User: What is the target?

Reply: It is an Hpt domain-containing protein from Gammaproteobacteria, possibly just one domain of the full protein.

User: Here is its sequence: MTELSPRAQVLQAQLLRRYLDSIPEKLTQLADAWAVVQASAWSADSLARLKTPVHRLAGSAGSYGLEEVGLAARTLDASLKVSGPTPEQQDEIEQQLETLLCALAVAQKKT

And the starting binder, a nanobody: EVQLVESGGGVVQPGGSLRLSCVASRISTILPRAAWYRQTPGNQRDWLATIRFAGRTRYADSVKGRFTVSRDNAKNTVYLQMNSLRPEDTALYYCRDEVLGYWGQGTLVTVSS

Predicted structure:
């Protein structure tokens, strides 16, 4: 394992802190996007709107050591590739979204 | 830490209705899973209803058909609509964050003629 300098360790902790402090906003963005999915009866535009913040989490959470957030985000991101989801696919997306929101809430508690 | 604030309690006649609200008071926080409980003096808190983020609900048999839990994610609020109230519904009502285990301070509901 490569040892980080003391200054690099401080910078890494500061970046992690800022990421964790942004979790309330991330939760709100997901909730707002989900409300549009529900109101539009799962329109393609609303699903694309939800996918954007999910995709960003899938790409970023692992670099901050938030592996549960990353896994949940990647799982949901993959499911959001479909258009016109069937009722079964809708149930899977709902469950995966809840899993992601729970992982974010747990990560937020560590701050 | 998250703080939950219940409101909407009061005094009502049997057969009446009340709507309770639960909102995070310290910071605006989405509740991924929330629940309502109630407590009478000397007893444990009894679970009443749970609502998940996507809107799925579950109810205790004692309130099924009379109470409805709902949420408004734009307002970060969870509601409990209580209809056909009975004297035995008199209790202190609590909201709980079911993921993190935080409780509100409660709102009192009194059902009396």
């Amino acid at each position: 394992m490569t040892e980080l300098s003391p200054r690099a360790q401080v910078l890494q902790a500061q970046l992690l802190r800022r990421y964790l402090d942004s979790i309330p906003e991330k939760l709100t963005q997901l909730a707002d996007a989900w409300a549009v999915v529900q109101a539009s009866a799962w329109s393609a535009d609303s699903l694309a709107r939800l996918k954007t913040p999910v995709h960003r989490l899938a790409g970023s959470a692992g670099s901050y050591g938030l592996e549960e957030v990353g896994l949940a985000a990647r799982t949901l991101d993959a499911s959001l590739k479909v258009s016109g989801p069937t009722p079964e696919q809708q149930d899977e997306i709902e469950q995966q979204l809840e899993t992601l929101l729970c992982a974010l809430a747990v990560a937020q508690k560590k701050t | 830490e998250v703080q939950l604030v219940e409101s909407g309690g009061g005094v009502v006649q049997p057969g009446g209705s009340l709507r309770l609200s639960c909102v995070a008071s310290r910071i605006s926080t989405i509740l991924p899973r929330a629940a309502w409980y109630r407590q009478t003096p000397g007893n444990q808190r009894d679970w009443l209803a749970t609502i998940r983020f996507a809107g799925r609900t579950r109810y205790a048999d004692s309130v099924k058909g009379r109470f409805t839990v709902s949420r408004d994610n734009a307002k970060n609020t969870v509601y409990l609509q209580m209809n056909s109230l009975r004297p035995e519904d008199t209790a202190l009502y609590y909201c709980r964050d079911e993921v993190l285990g935080y409780w509100g301070q409660g709102t009192l509901v009194t059902v009396s003629s």

Where do they meet?

Reply: On the target's helices, where Leu27, Ala31, Trp34, Leu97, Leu101, Cys102 and Val106 offer nonpolar surface beside acidic Asp91, Glu94 and Glu98. All three binder CDR loops take part. Numbering is sequential along each chain, not an antibody scheme. Every structure and binding outcome here is computed, not measured.

User: Each candidate makes swaps in the template, the best binder so far. Briefly: proline 32 to isoleucine plus alanine 54 to valine, and binding?

Reply: Predicted to improve, so this becomes the template. In CDR1, Ile32 keeps proline's contacts with target Leu101 and Cys102. In CDR2, Val54 stays against target Trp34 and Glu94, though a backbone hydrogen bond to Gln38 goes, as does binder Phe53's contact with target Leu97. Branched side chains may fill the space better, but the credit is shared.

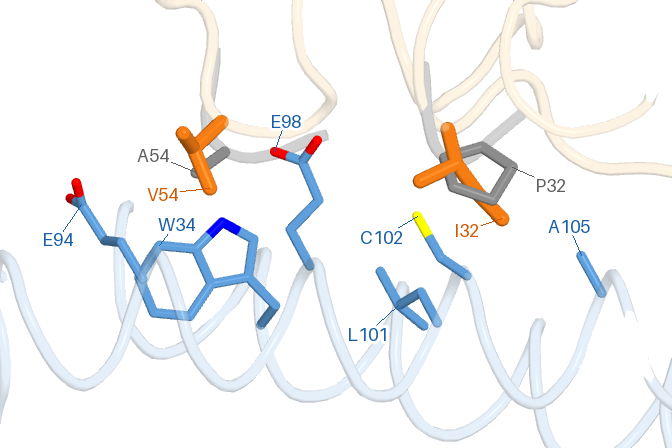
Proline 32 to isoleucine and alanine 54 to valine, old side chains gray and new orange, with target residues including Trp34 and Leu101 in blue. Throughout, dashed lines are the polar contacts of just the one model drawn; the text follows the consensus of the predictions, so the two can differ.

User: Following serine 28 to glycine and isoleucine 30 to leucine, how does the candidate compare?

Reply: It is predicted to bind better, and both swaps carry forward. These CDR1 positions keep their partners: the backbone at 28 hydrogen-bonds to target Gln108, which needs no side chain, and Leu30 rests against target Leu27. Binder Ile32 also reaches target Glu98, but so small a change hardly explains the gain.

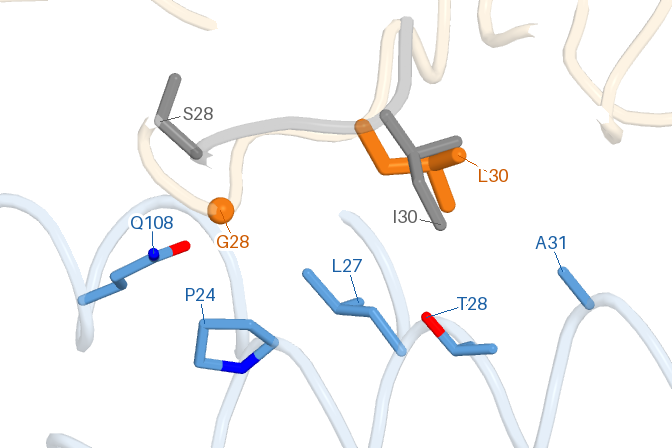
Serine 28 to glycine and isoleucine 30 to leucine, with target Leu27 and Gln108.

User: Are threonine 29 to valine, arginine 33 to tyrosine and arginine 52 to serine expected to increase affinity?

Reply: Yes, an increase is expected, and all three join the template. Both arginines formed salt bridges with target Glu98. Tyr33 and Ser52 hydrogen-bond to it instead, and the tyrosine also lies against Glu98 and Cys102. Binder Phe53 gains side-chain and backbone contact with Glu98, and binder Leu30 reaches target Leu101, while Ile32 leaves Glu98. Position 29 has no steady contact either way. Shorter neutral partners may let the loops settle closer.

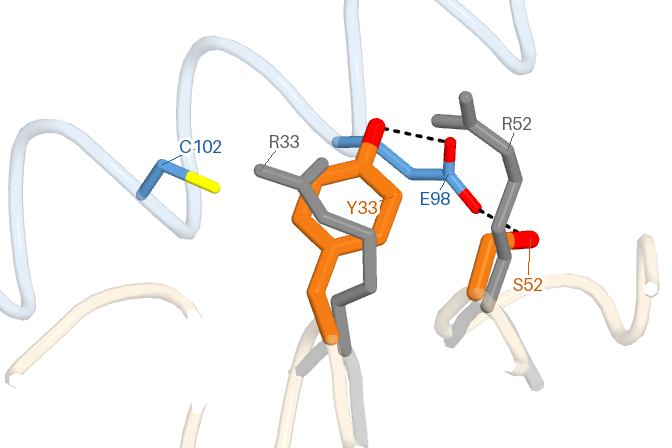
Arginine 33 to tyrosine and arginine 52 to serine, with target Glu98 and Cys102.

User: Would valine 54 to tyrosine hurt how this binder sticks?

Reply: Yes, it's predicted to hurt badly, so valine stays. Val54 nestles among target Trp34, Glu94 and Glu98, with a backbone hydrogen bond to Glu98. With tyrosine, no reliable bound arrangement emerges. The ring is probably too large for that space.

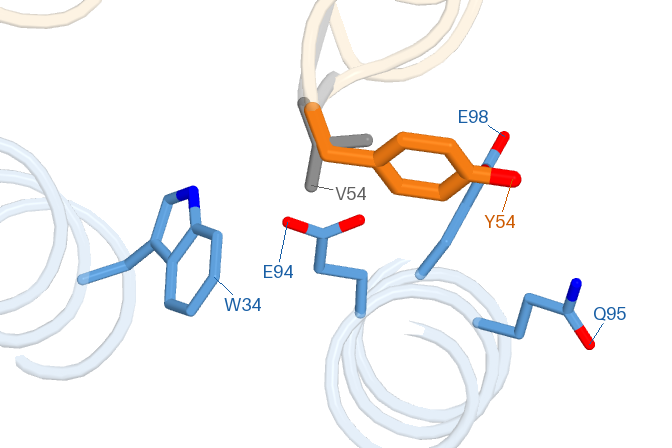
Valine 54 to tyrosine, with target Trp34, Glu94 and Glu98.

User: Briefly: glycine 28 to isoleucine plus valine 54 to histidine?

Reply: Predicted binding is greatly impaired, and the template stands. The complex is too uncertain to read contacts from. Histidine again puts a ring beside target Trp34, while isoleucine could restrict the backbone that bonds to target Gln108. Either might be responsible.

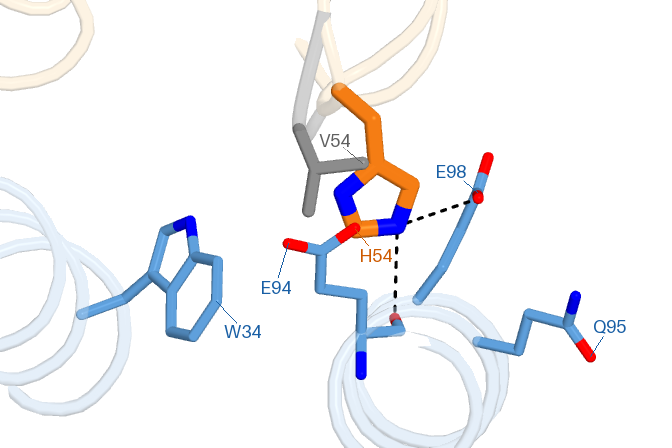
Valine 54 to histidine, with target Trp34, Glu94 and Glu98.

User: Following arginine 56 to asparagine and valine 99 to tryptophan, how does binding compare?

Reply: It is predicted to be far worse, so neither is kept. In the template, CDR2's Arg56 forms salt bridges with target Asp91 and Glu94, and CDR3's Val99 touches target Cys102. The candidate has no dependable placement. Asparagine lacks the charge for those bridges, and tryptophan may crowd the helix.

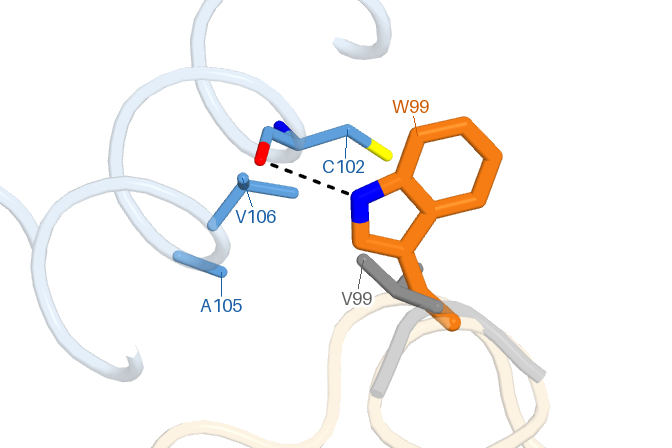
Valine 99 to tryptophan, with target Cys102, Ala105 and Val106.

User: Is alanine 34 to valine expected to increase affinity?

Reply: Yes, an increase is expected, and Val34 enters the template. Neither residue at this CDR1 position steadily touches the target, so contacts don't explain it. Valine might support the neighboring loop from within the nanobody.

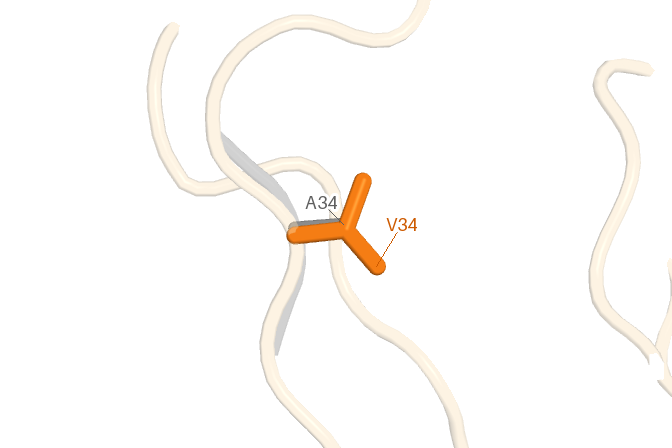
Alanine 34 to valine, with no target residue near enough to draw.

User: Would leucine 30 to tyrosine with serine 52 to isoleucine hurt?

Reply: Yes, it's predicted to hurt a great deal, and both are dropped. Tyr30 keeps target Leu27 but loses Leu101. Ile52 touches target Glu98 without serine's hydrogen bond. Binder Tyr33 also lets go of Glu98, and binder Ile32 of Cys102. Val54 gains a backbone bond to target Gln38, apparently poor compensation for leaving the carboxylate with fewer partners.

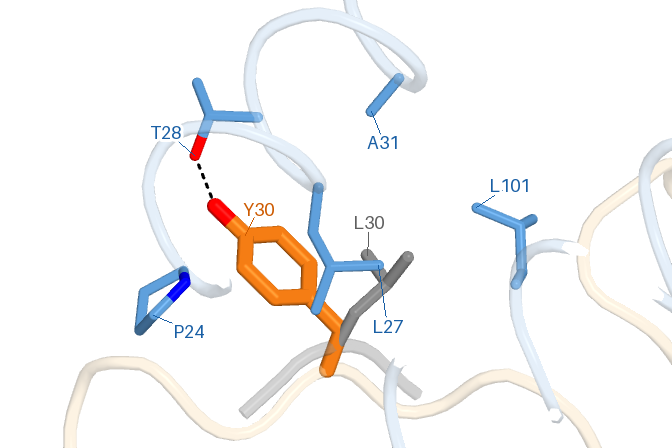
Leucine 30 to tyrosine, with target Leu27, Ala31 and Leu101.

User: Briefly: valine 99 to lysine plus tyrosine 102 to leucine?

Reply: Predicted to impair binding, so the template is unchanged. Lys99 still meets target Cys102, but brings a charge to a largely nonpolar spot. Binder Tyr102 lay against target Lys109, which leucine only grazes. Either the charge or the missing ring could account for the decline.

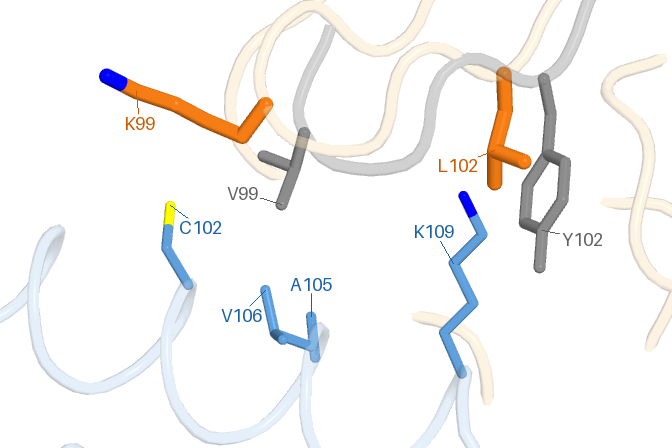
Valine 99 to lysine and tyrosine 102 to leucine, with target Cys102 and Lys109.

User: Following isoleucine 32 back to proline, how does the candidate compare?

Reply: It is predicted to bind far worse, so isoleucine remains. Ile32 sits firmly against target Leu101 and Cys102, whereas proline just brushes Leu101 and Ala105. Losses spread to all three loops: binder Gly28, Phe53 and Tyr102 give up contacts with target Gln108, Glu98 and Lys109, respectively. This lone swap suggests Ile32 helps seat the whole interface.

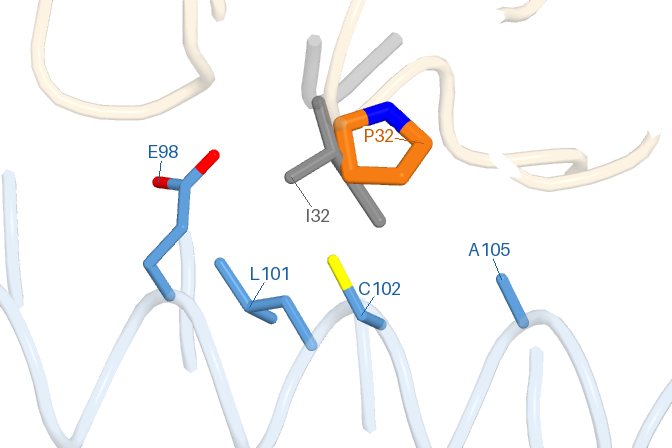
Isoleucine 32 to proline, with target Leu101, Cys102 and Ala105.

User: Is isoleucine 32 to arginine expected to increase affinity?

Reply: No; a large decrease is expected, and it is set aside. No convincing complex is predicted. Although target Glu98 is nearby, this position faces Leu101 and Cys102, where a long, charged side chain is probably hard to bury.

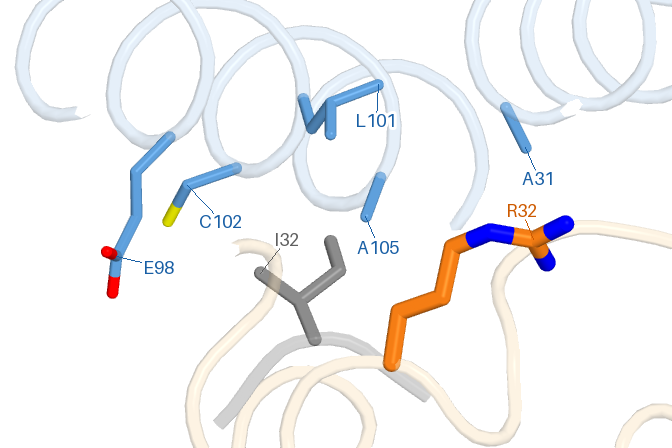
Isoleucine 32 to arginine, with target Glu98, Leu101 and Cys102.

User: Would tyrosine 33 to histidine, valine 54 to serine and leucine 100 to threonine hurt?

Reply: Yes, they're predicted to hurt severely, and none is kept. His33 retains the hydrogen bond to target Glu98 but not tyrosine's broader contact. Ser54 keeps only target Glu94. In CDR3, Thr100 holds target Lys109 but loses Ala105 and Val106. Binder Ser52 and Phe53 also lose contacts with Glu98, though Ile32 gains one. Smaller, more polar side chains seem to cover too little surface.

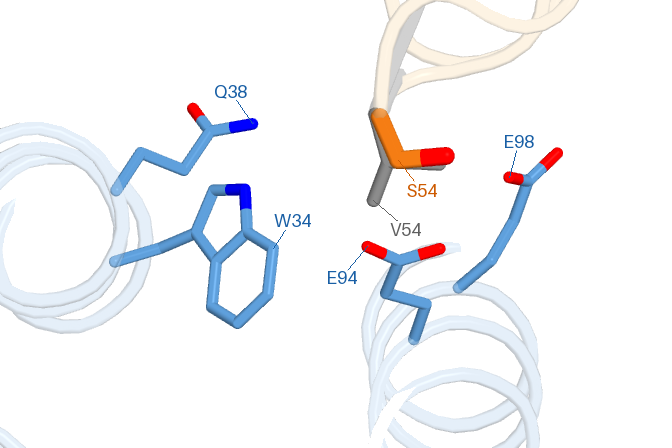
Valine 54 to serine, with target Trp34, Glu94 and Glu98.

User: Briefly: leucine 30 to tyrosine plus valine 99 to phenylalanine?

Reply: Predicted binding drops sharply, and the template holds. Tyr30 trades target Leu101 for Ala31, keeping Leu27. Phe99 adds target Val106 to Cys102, but neighboring binder Leu100 loses target Ala105 and Lys109, backbone hydrogen bond included. The rings may gain local contact by displacing their loops.

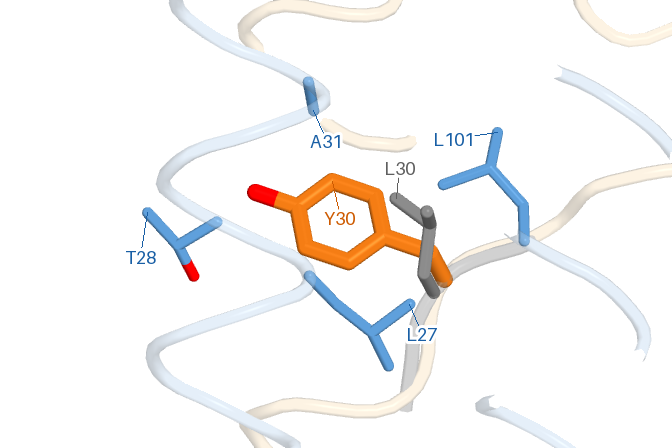
Leucine 30 to tyrosine, with target Leu27, Ala31 and Leu101.

User: Following tyrosine 33 to lysine and valine 99 to tyrosine, how does binding compare?

Reply: It is predicted to be much weaker, so both are discarded. Despite its opposite charge, Lys33 scarcely reaches target Glu98. Tyr99 takes over Tyr33's contacts with Glu98 and Cys102, hydrogen bond included. Yet binder Ser52 and Phe53 lose contacts with Glu98, and binder Ile32 shifts from Cys102 to Glu98. The same group supplied from another loop seems a poor substitute.

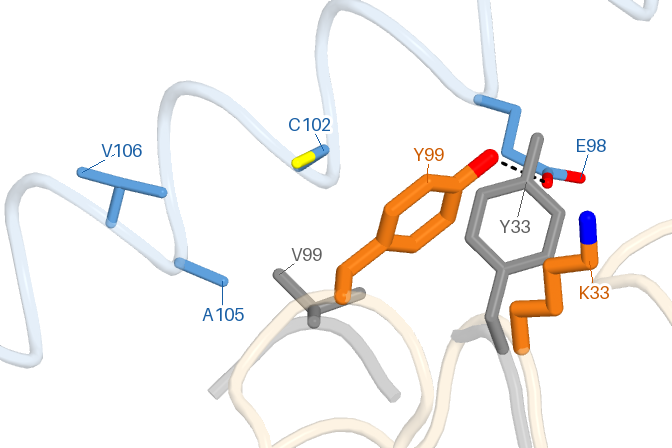
Valine 99 to tyrosine and tyrosine 33 to lysine, with target Glu98 and Cys102.

User: Are isoleucine 32 to valine and tyrosine 33 to leucine expected to increase affinity?

Reply: No; a decrease is expected, and the template stays. The shorter Val32 keeps target Leu101 but misses Cys102. Leu33 has no hydroxyl for target Glu98 and makes no lasting contact. Nonpolar character alone appears insufficient without the reach.

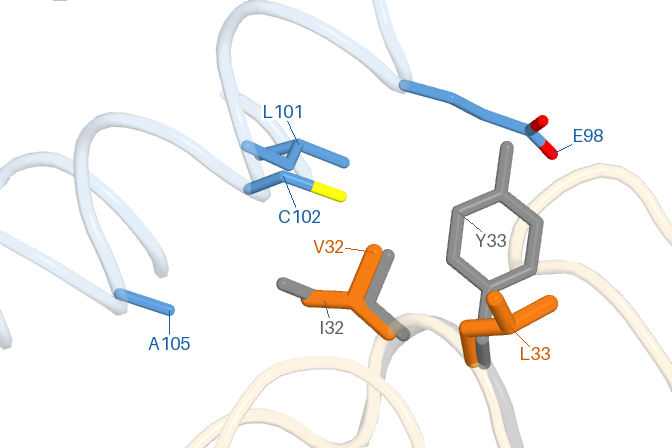
Isoleucine 32 to valine and tyrosine 33 to leucine, with target Glu98, Leu101 and Cys102.

User: Would phenylalanine 53 to leucine with arginine 56 to leucine hurt?

Reply: Yes, a large loss is predicted, and neither carries forward. The candidate finds no trustworthy position on the target. Phe53 spans target Ala31, Trp34, Leu97, Glu98 and Leu101, a hollow that leucine may underfill. Leu56 cannot form salt bridges with target Asp91 and Glu94. The two effects can't be separated.

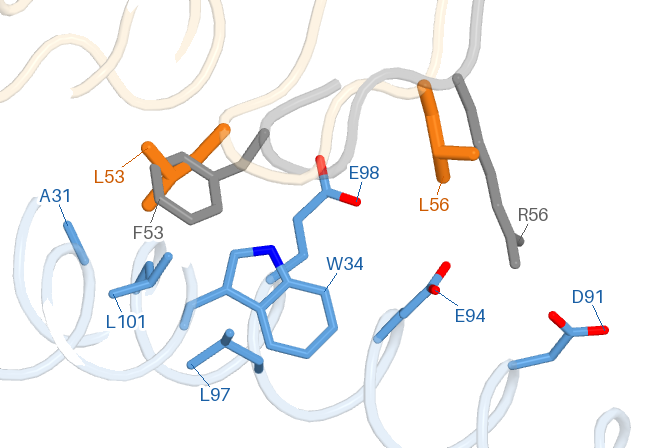
Phenylalanine 53 to leucine and arginine 56 to leucine, with target Trp34, Asp91, Glu94 and Leu101.

User: Briefly: valine 54 to lysine plus leucine 100 to tryptophan?

Reply: Predicted to impair binding greatly, so the template is retained. The bound geometry is too uncertain to interpret. Lysine may be too long for valine's niche by target Trp34, despite the nearby glutamates, and tryptophan may overfill leucine's place against target Ala105, Val106 and Lys109.

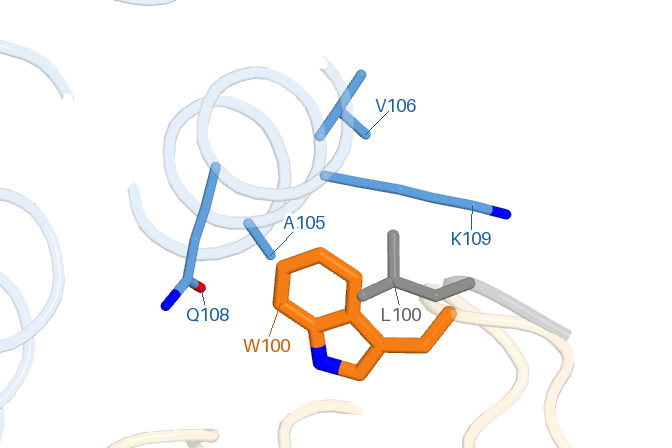
Leucine 100 to tryptophan, laid onto the template's pose, with target Ala105, Val106 and Lys109.

User: Following isoleucine 32 to aspartate, tyrosine 33 to phenylalanine and valine 99 to isoleucine, how does the candidate compare?

Reply: It is predicted to bind far worse and is not adopted. No credible complex emerges. Aspartate puts a negative charge by target Leu101 and near Glu98, phenylalanine lacks the hydroxyl for Glu98, and isoleucine adds bulk by target Cys102. Aspartate is a plausible culprit, but isn't tested alone.

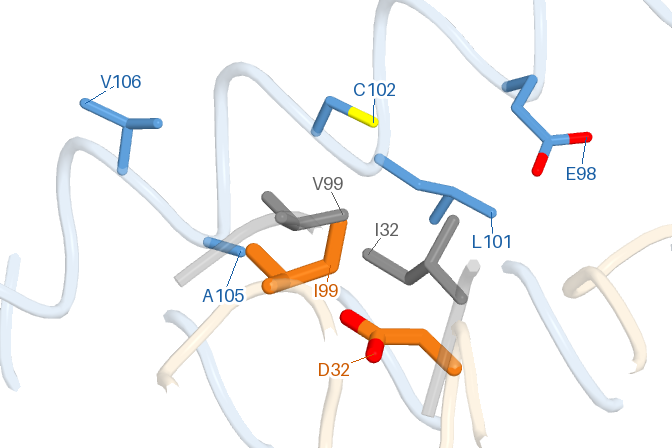
Isoleucine 32 to aspartate and valine 99 to isoleucine, with target Glu98, Leu101 and Cys102.

User: Which design comes out best overall?

Reply: The template carrying Gly28, Val29, Leu30, Ile32, Tyr33, Val34, Ser52 and Val54. It is predicted to bind far better than the starting nanobody, with a confidently modelled interface.

Its sequence is: EVQLVESGGGVVQPGGSLRLSCVASRIGVLLIYVAWYRQTPGNQRDWLATISFVGRTRYADSVKGRFTVSRDNAKNTVYLQMNSLRPEDTALYYCRDEVLGYWGQGTLVTVSS

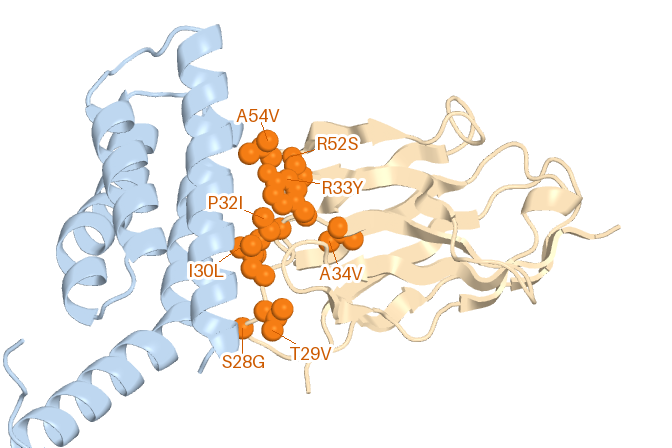
The whole final complex, target pale blue and binder pale orange, with side chains that differ from the start as orange spheres.

User: So what does this target want from a binder?

Reply: The predictions favor closely fitted nonpolar side chains: binder Leu30, Ile32 and Phe53 around target Leu101, compact Val54 beside target Trp34, and Val99 and Leu100 along target Cys102 to Lys109. At target Glu98, they favor neutral hydrogen bonds from binder Tyr33, Ser52 and the CDR2 backbone. At the edges, the best design keeps Arg56 for target Asp91 and Glu94, Tyr102 against target Lys109, and Gly28's backbone bond to target Gln108. Binder Val34 helps without steady contact.

The clearest things to avoid are proline or arginine at binder position 32 and tyrosine at 54. With less certainty, since those swaps come in groups, the predictions also disfavor aromatic rings at 30, 99 and 100, small polar residues at 54 and 100, and removing Tyr33, Ser52, Phe53 or Arg56.